Side-chain edits to a minibinder against a CotY/CotZ spore coat protein

The starting design was a helical minibinder of 90 residues, modelled against a CotY/CotZ family spore coat protein from Gracilibacillus.

Target sequence: MRWERKSCICNSMEKLLKEQKQLAGESYQFVCNPYGMDTIPFMLTNSHLCNFRVYGIDENECFSTLIFRIEDMDSDRCCAILTLLKAYDMDGCITDCIQDVYSIKKSDQRITVDLSCFCIITPLPPKFVNRPLPIIEPKY

Starting binder sequence: GDEEEFDSPRNAQARRIAERMARKLEKAAKRVEGNPAEQEALVRRAAELDLHLSEPERRFLKIAARRTASSSLFQGLMERVNARVDERLQ

Here is the predicted structure of the unmutated complex.
């Protein structure tokens, strides 16, 4: 019974990992792809309807995030390796407010998670990853 | 009606981004008033920004730009931006 329920989240994450790999393959098929989309960012929500938040350190700066990239998974054990992603608003400031997220960048931090602890996967648009900040006004 | 739909969390996010972007573009438009070369540079940068906008963000930006229509200069610049975007989609 429990193993059968675990397959729901694991199965969904397997599909997300597969779609992420396909996204990277499409970029590889083009002669030049300046966006090089290779990431489907997502959030995880536990059974208490709380978003999974993790703190990390990137180049001596502490940050927290709700947003991850899957690197690999063990479907038999329902475990995954995730990279912590940093979310920035339109002004280039780190933000915890999902409604303000404009650009997403990878950090150097990875974690291992038991996917069976979660009940909701919320994907975000891949085009947010490495989205250039809007340079509307020149500095000078 | 057919003009109002359920406002999803993604639509709310897109609206916030678009409104902030419209205000930034209006401010920039005022700074380049009377300078055609700088106006053209602003139009090119804004058209490049469109490459990175989602469909809802693009839609809400057009709405926000019309609501900010306090100057004919800004409206004219946004029309030039939209023309470049349409040209690119060909």
């Amino acid at each position: 019974m429990r193993w059968e329920r675990k397959s729901c989240i694991c199965n969904s994450m397997e599909k997300l990992l597969k779609e992420q790999k396909q996204l990277a393959g499409e970029s590889y098929q083009f002669v030049c792809n300046p966006y090089g989309m290779d990431t489907i960012p997502f959030m995880l929500t536990n059974s208490h309807l709380c978003n999974f938040r993790v703190y990390g350190i990137d180049e001596n700066e502490c940050f927290s995030t709700l947003i991850f990239r899957i690197e690999d998974m063990d479907s038999d054990r329902c475990c995954a390796i995730l990279t912590l992603l940093k979310a920035y608003d339109m002004d280039g400031c780190i933000t915890d407010c999902i409604q303000d997220v404009y650009s997403i960048k990878k950090s150097d931090q990875r974690i291992t998670v038991d996917l069976s602890c979660f009940c909701i996967i919320t994907p975000l648009p891949p085009k947010f990853v490495n989205r250039p900040l809007p340079i509307i006004e020149p500095k000078y | 009606g057919d003009e109002e739909e359920f406002d999803s969390p993604r639509n709310a996010q897109a609206r916030r981004i678009a409104e902030r972007m419209a205000r930034k573009l209006e401010k920039a438009a005022k700074r380049v008033e009377g300078n055609p070369a700088e106006q053209e540079a602003l139009v090119r940068r804004a058209a490049e920004l469109d490459l990175h906008l989602s469909e809802p963000e693009r839609r809400f930006l057009k709405i926000a730009a019309r609501r900010t229509a306090s100057s004919s200069l800004f409206q004219g610049l946004m029309e030039r931006v939209n023309a470049r975007v349409d040209e690119r989609l060909q």

The binder lay across a site made mostly of loops. Its helix 2 ran past target M90, D91 and Q99 to Y102, with R20 and K24 forming salt bridges to D91. Helix 3 followed the proline-rich target loop from R131 to I136, and binder E57 in helix 4 paired with target R131.

Every structure here, and every gain, loss or tie, is a computational estimate rather than a measurement. Each trial was built on the best design so far, called the reference, and its edits were carried forward only if it became the new reference.

1. With R to M at position 45 and L to Q at position 49, the design was predicted to come out behind the reference. In helix 3, M45 still touched target I135 and I136 but could not replace arginine's hydrogen bonds to their backbone. Q49 kept target P134 and lost I136. Both edits may have suited this loop less well, since it offers polar backbone atoms beside nonpolar side chains.

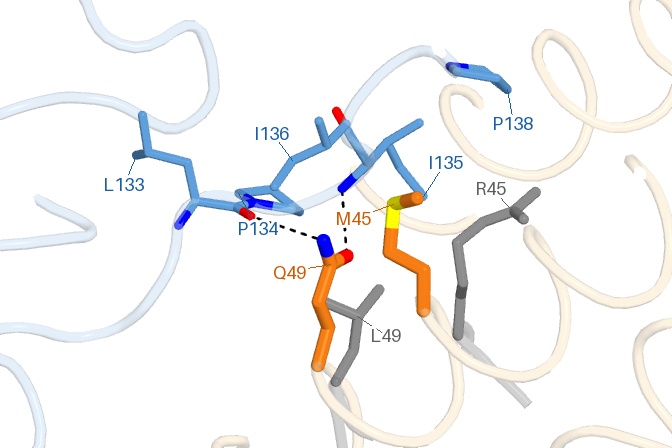
R to M at position 45 and L to Q at position 49 beside target L133 to I136, with old side chains gray, new ones orange and target residues blue. In every panel, a dashed line is a polar contact in that particular model; only those that persist from model to model count as bonds in the text.

2. After D to R at position 7 and L to F at position 51, predicted affinity increased. Neither residue at position 7, in helix 1, held a steady contact. In helix 3, L51 had grazed target Y35, whereas F51 grazed target K127. Elsewhere, binder A12, M21 and L42 gained contacts with target Q99, P134 and I136 respectively, while M21 left Y102. The edited residues' own contacts did not explain the gain. This variant became the reference.

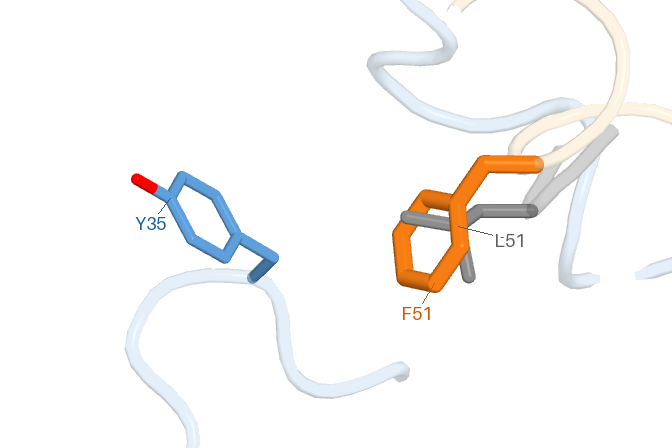
L to F at position 51, with target Y35.

3. Modelled binding deteriorated after A to Q at position 12 and S to E at position 54. Q12, in helix 2, touched target Q99 as alanine had. E54, in the loop after helix 3, leaned more closely against target K127 and reached P125, but formed no salt bridge. Binder I17 and L42 lost target M90 and I136 respectively, which may have outweighed the new contacts.

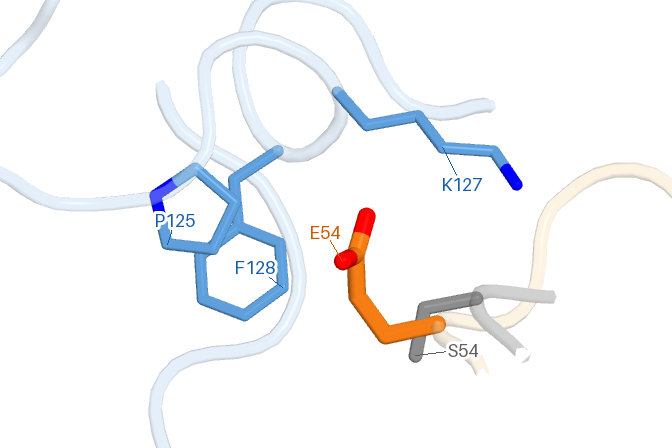
S to E at position 54, with target P125, K127 and F128.

4. Predicted binding strength for the variant with Q to K at position 13 and I to L at position 17 was far lower than for the reference. In helix 2, K13 kept the hydrogen bond to the backbone of target V101 but lost F128. L17 retained target Y102 and lost M90. Leucine branches farther from the backbone than isoleucine and may have fitted less well, though this trial could not separate the edits.

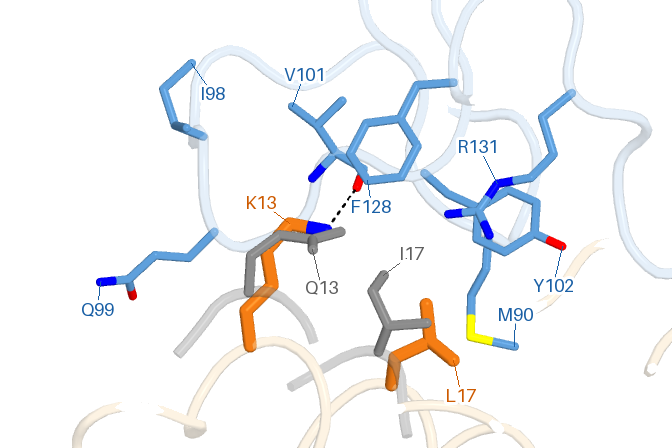
Q to K at position 13 and I to L at position 17, with target M90, V101, Y102 and F128.

5. With Q to M at position 13 and F to L at position 51, the design was expected to fall behind the reference. M13 rested against target I98 and F128 but, lacking a donor group, gave up the hydrogen bond to the V101 backbone. L51 made no steady contact. The lost hydrogen bond was a plausible cost, as was the lost aromatic ring.

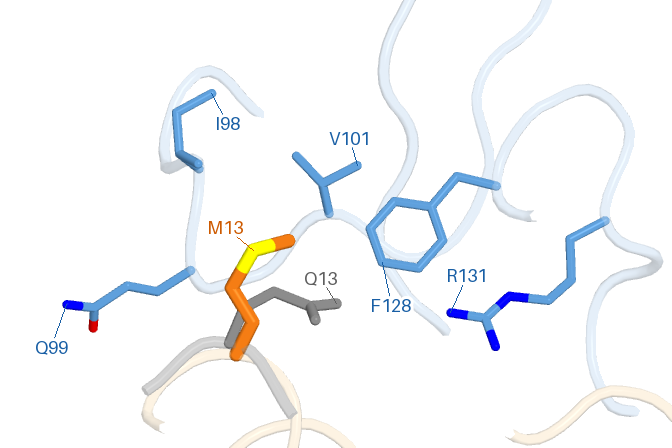
Q to M at position 13, with target I98, Q99, V101 and F128.

6. After A to G at position 12 and L to R at position 49, computed affinity decreased sharply. G12 lost target Q99, and glycine also tends to destabilize helices. R49, like glutamine before it, kept target P134 but lost I136, and binder R45 drew away from target I135. A charged group was probably ill suited to this nonpolar patch.

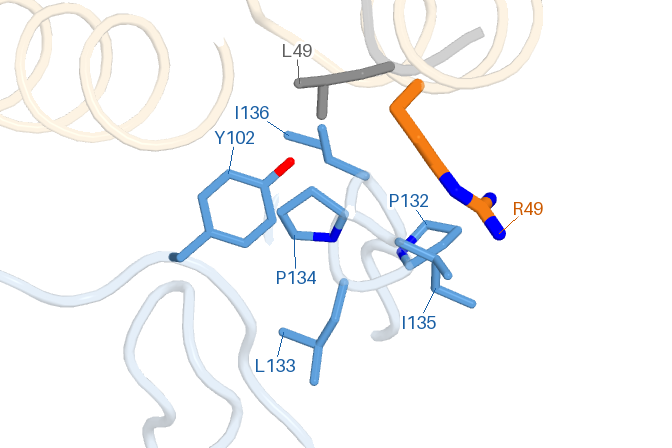
L to R at position 49, with target P132 to I136.

7. Predicted binding improved after Q to K at position 13 and E to R at position 26. This time K13 kept target F128 and donated hydrogen bonds to the backbone of both Q99 and V101, a role that suits lysine's amino group. Position 26, in helix 2, made no steady contact before or after. Binder A28 gained target I136 and R45 bonded to the L133 backbone, although R31 lost its salt bridge to E137. The contrast with trial 4 suggested that L17 had been the liability there, though R26 may have helped here. This variant became the reference.

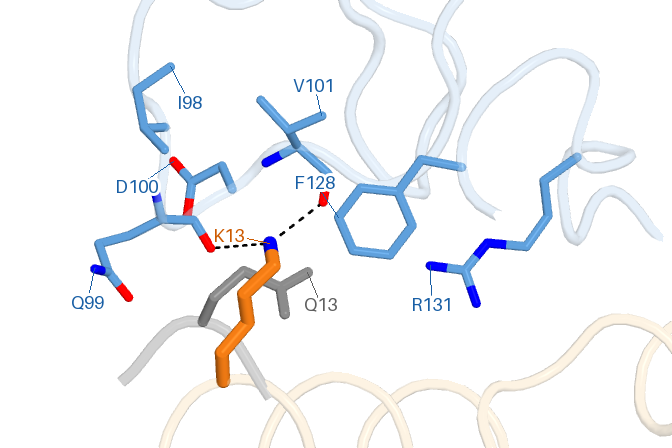
Q to K at position 13, with target Q99, V101 and F128.

8. Binding strength with H to Y at position 52 and Q to D at position 75 was predicted to be far below that of the reference. Y52, in helix 3, kept histidine's contacts with target R131 and P132 and added a hydrogen bond from its backbone to R131. Position 75, in helix 5, remained off the interface. Binder L49 lost target P132, but the contacts hardly explained so large a drop.

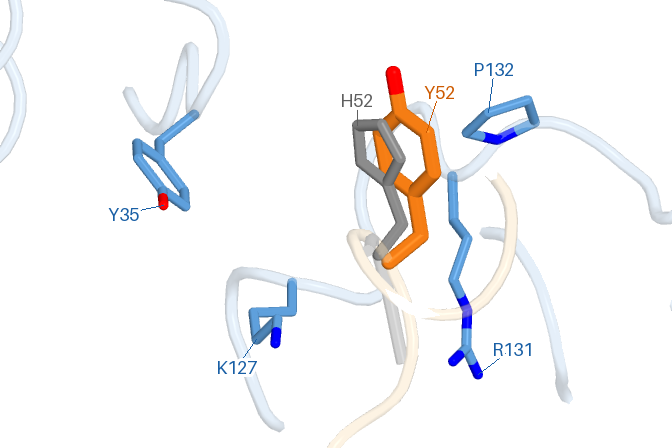
H to Y at position 52, with target Y35, K127, R131 and P132.

9. With H to Y at position 52 and S to D at position 71, the design was predicted to trail the reference. Y52 simply reproduced the contacts with target R131 and P132, and position 71, in a loop, made no steady contact either way. Tyrosine may have been the shared fault in this trial and the previous one, but each also added an aspartate.

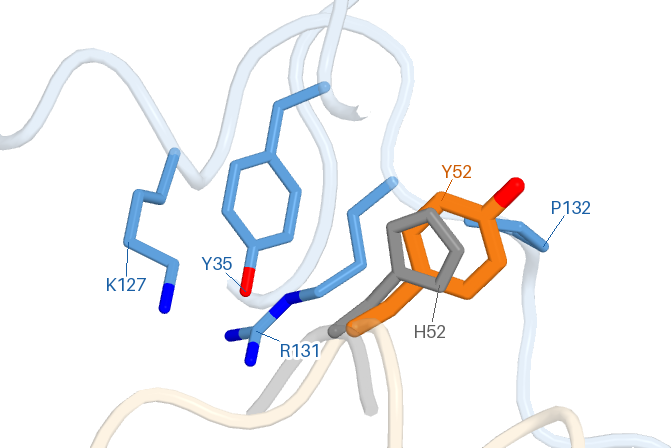
H to Y at position 52, shown with target R131, P132 and nearby Y35.

10. After Q to E at position 39 and A to S at position 47, modelled affinity fell steeply. Neither helix 3 position had a steady target contact before or after, and the only loss was between binder L49 and target P132. The contacts left the result largely unexplained, although serine's weaker helix preference or the added negative charge could have mattered.

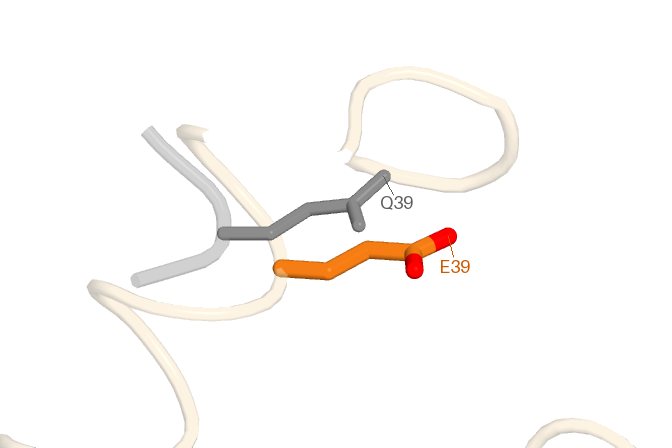
Q to E at position 39, with no target residue near enough to be drawn.

11. Predicted binding remained comparable after I to V at position 17 and L to F at position 89. V17 preserved the contacts with target M90 and Y102, consistent with a preference for side chains branched next to the backbone. F89, in helix 5, settled against target Y35, which leucine had only brushed, while binder K13 lost target F128. The reference was retained.

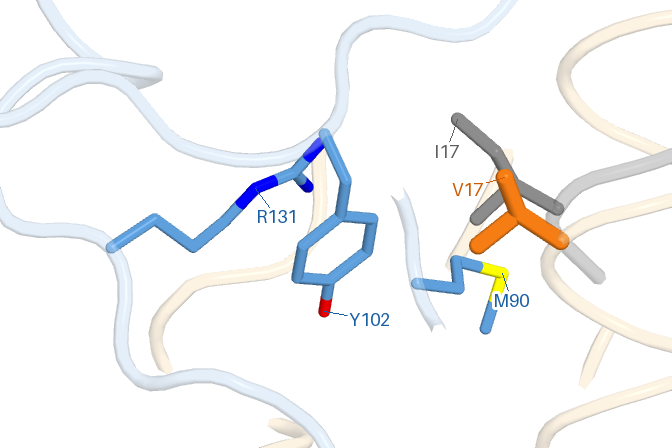
I to V at position 17, with target M90, Y102 and R131.

12. Computed binding strength with K to M at position 24 and F to H at position 74 was much lower than for the reference. M24, in helix 2, kept target P134 and added I135, but removed a positive charge from the neighbourhood of target D91. Binder K13 and A28 lost target F128 and I136 respectively. Position 74 had no steady target contact, so any effect of the more polar histidine probably arose within the binder.

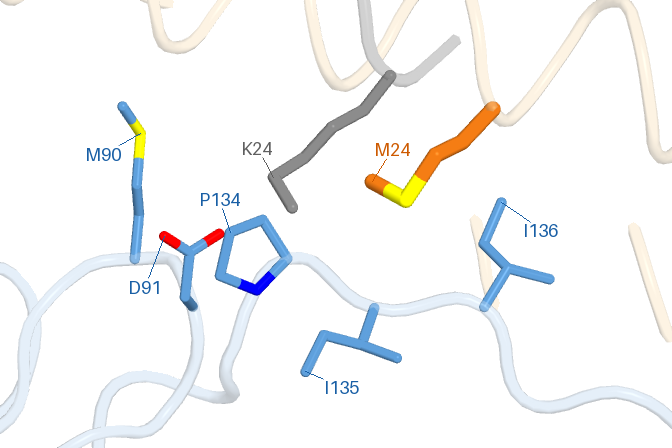
K to M at position 24, with target M90, D91 and P134 to I136.

13. With M to T at position 21 and F to R at position 51, the design was expected to come out far behind the reference. The shorter T21, in helix 2, lost target P134 and only skimmed M90 and I136. F51 lay against target Y35 in this reference, and R51 lost that contact. Removing nonpolar surface at both places probably outweighed the hydrogen bonds gained by binder K13 and H52.

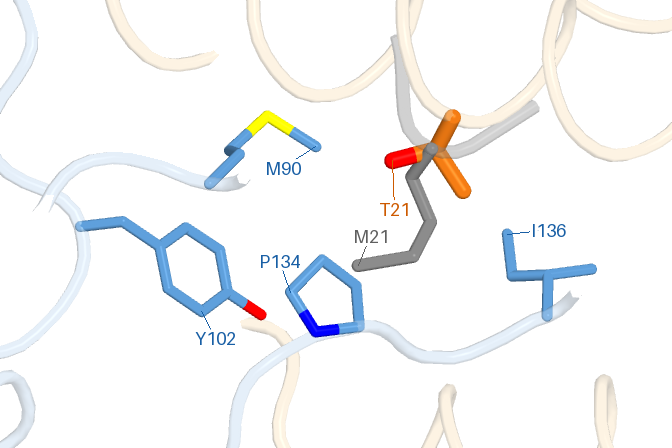
M to T at position 21, with target M90, Y102, P134 and I136.

14. After R to A at position 31 and E to H at position 57, predicted affinity decreased greatly. The variant could not be placed reliably on the target, so its contacts were unknown. R31, in helix 2, had only grazed target P138, whereas E57 had formed a salt bridge with target R131. Removal of that acidic partner was the likelier cause.

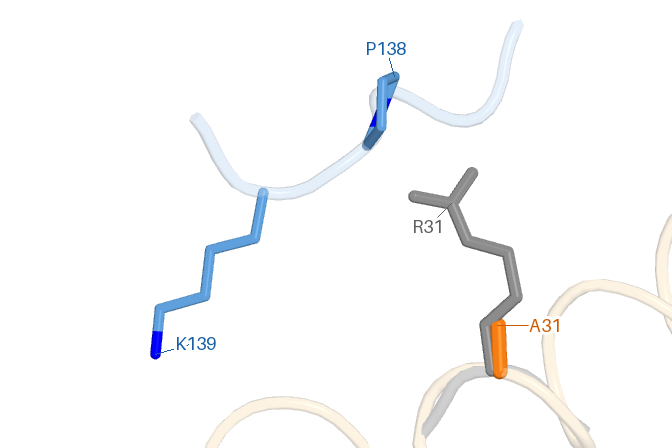
R to A at position 31 near target P138 and K139, with the variant laid onto the earlier design's pose.

15. Modelled binding improved after D to L at position 50 and H to W at position 52. W52 kept target R131 and P132, extended to Y35 and N130, and bonded through its backbone to R131. Binder F51 also gained a backbone hydrogen bond to target Y35. The broad indole ring appeared to span a surface that histidine and tyrosine had not. Position 50 made no steady contact, although leucine may have steadied helix 3. This variant became the reference.

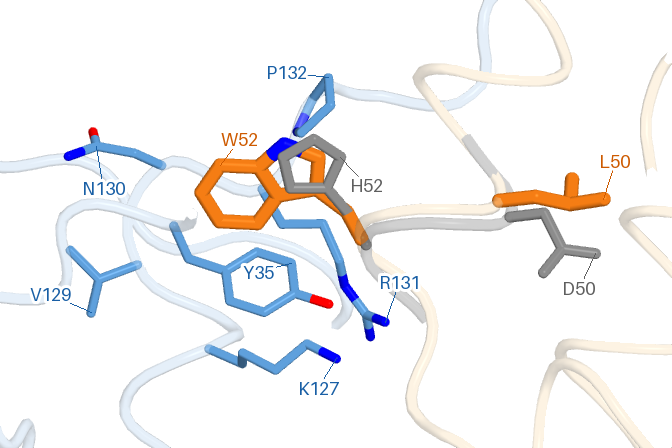
H to W at position 52 and D to L at position 50, with target Y35 and N130 to P132.

16. Predicted binding strength with R to D at position 20 and W to L at position 52 was far lower than for the reference. No dependable binding position emerged. R20, in helix 2, had rested on target M90 and paired with D91, which aspartate would be expected to repel. Leucine also offered much less surface than tryptophan, so either edit could have been responsible.

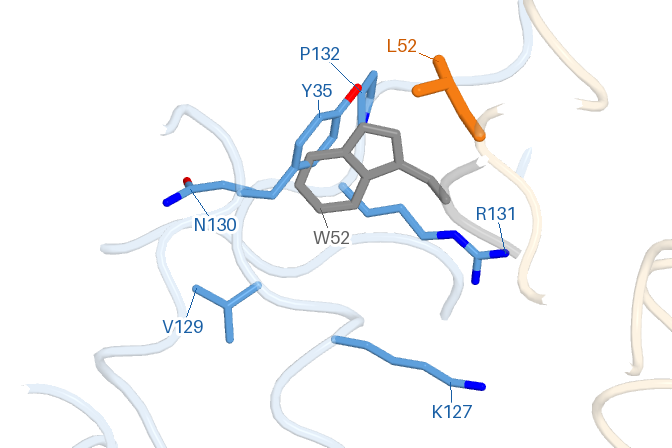
W to L at position 52, with target Y35 and N130 to P132.

17. With F to L at position 51 and W to Q at position 52, the design was predicted to fall well behind the reference. L51 lost target P34 and Y35, including the backbone hydrogen bond, and Q52 retained only target P132. Binder R16, R31 and R45 also lost hydrogen bonds to the target backbone. The adjacent aromatic rings had apparently anchored this end of helix 3.

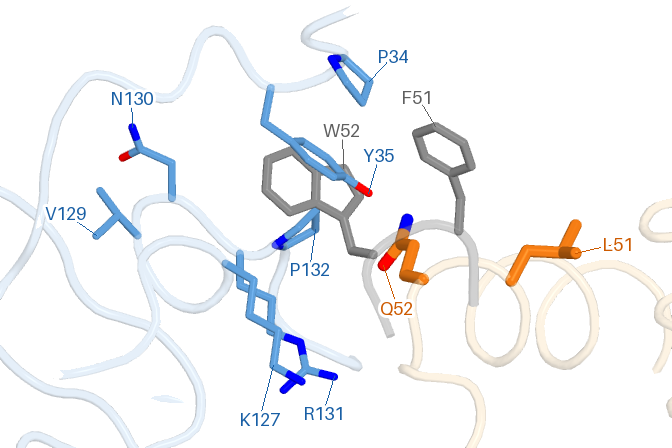
W to Q at position 52 and F to L at position 51, with target P34, Y35, R131 and P132.

18. After R to W at position 45 and L to F at position 53, computed affinity decreased. W45 lay against target P134, E137 and P138 but gave up the hydrogen bonds to the L133 and I135 backbone. F53, in the loop after helix 3, kept leucine's contact with target Y102 and its backbone bond to K127. As in trial 1, nonpolar contact at position 45 seemed a poor substitute for arginine's hydrogen bonds.

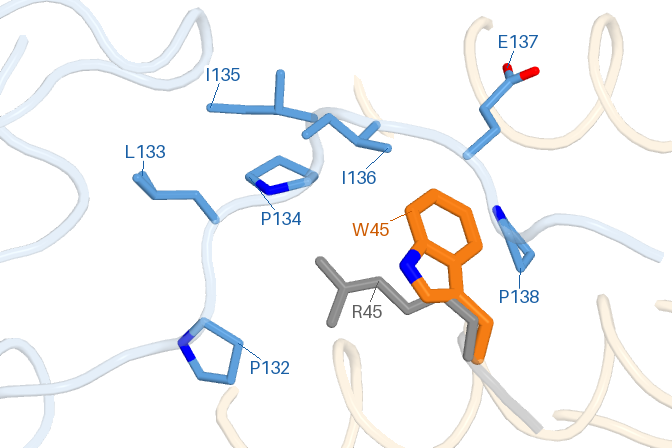
R to W at position 45, with target L133 to P138.

The best design overall was that of trial 15, which had a confidently modelled interface and was predicted to bind far better than the start. It carried D to R at position 7, Q to K at position 13, E to R at position 26, D to L at position 50, L to F at position 51 and H to W at position 52.

Final binder sequence: GDEEEFRSPRNAKARRIAERMARKLRKAAKRVEGNPAEQEALVRRAAELLFWLSEPERRFLKIAARRTASSSLFQGLMERVNARVDERLQ

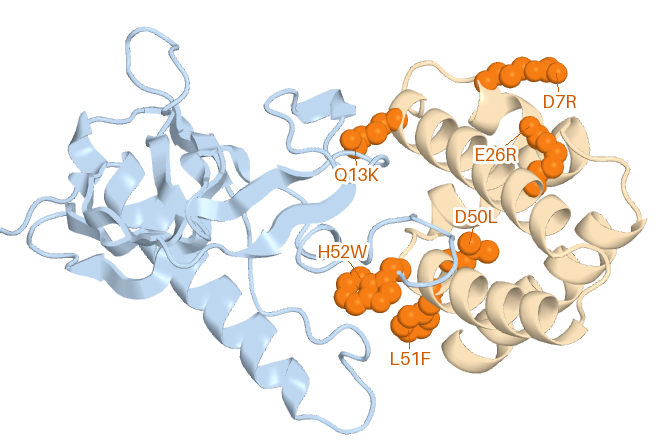
The final complex, with the target pale blue, the binder pale orange and side chains that differ from the start as orange spheres.

Because edits came in pairs, the preferences at single positions remain inferences. The predictions favored aromatic rings at binder positions 51 and 52, with phenylalanine against target P34 and Y35 and tryptophan spanning Y35 and N130 to P132. They favored nonpolar side chains at binder positions 21 and 49 along the proline-rich loop, and isoleucine or valine at 17 against target M90 and Y102. They also favored hydrogen-bond donors facing the target backbone, namely binder K13 at Q99 and V101 and binder R45 at L133 and I135. Complementary charges completed the interface, with binder R20 and K24 beside target D91 and binder E57 beside target R131.

The predictions argued against removing those donors or charges, putting polar side chains at binder positions 21, 49 or 51, and using leucine at 17 or tyrosine at 52. Positions away from the interface were not necessarily free to change, since edits confined to them could still bring a large predicted loss.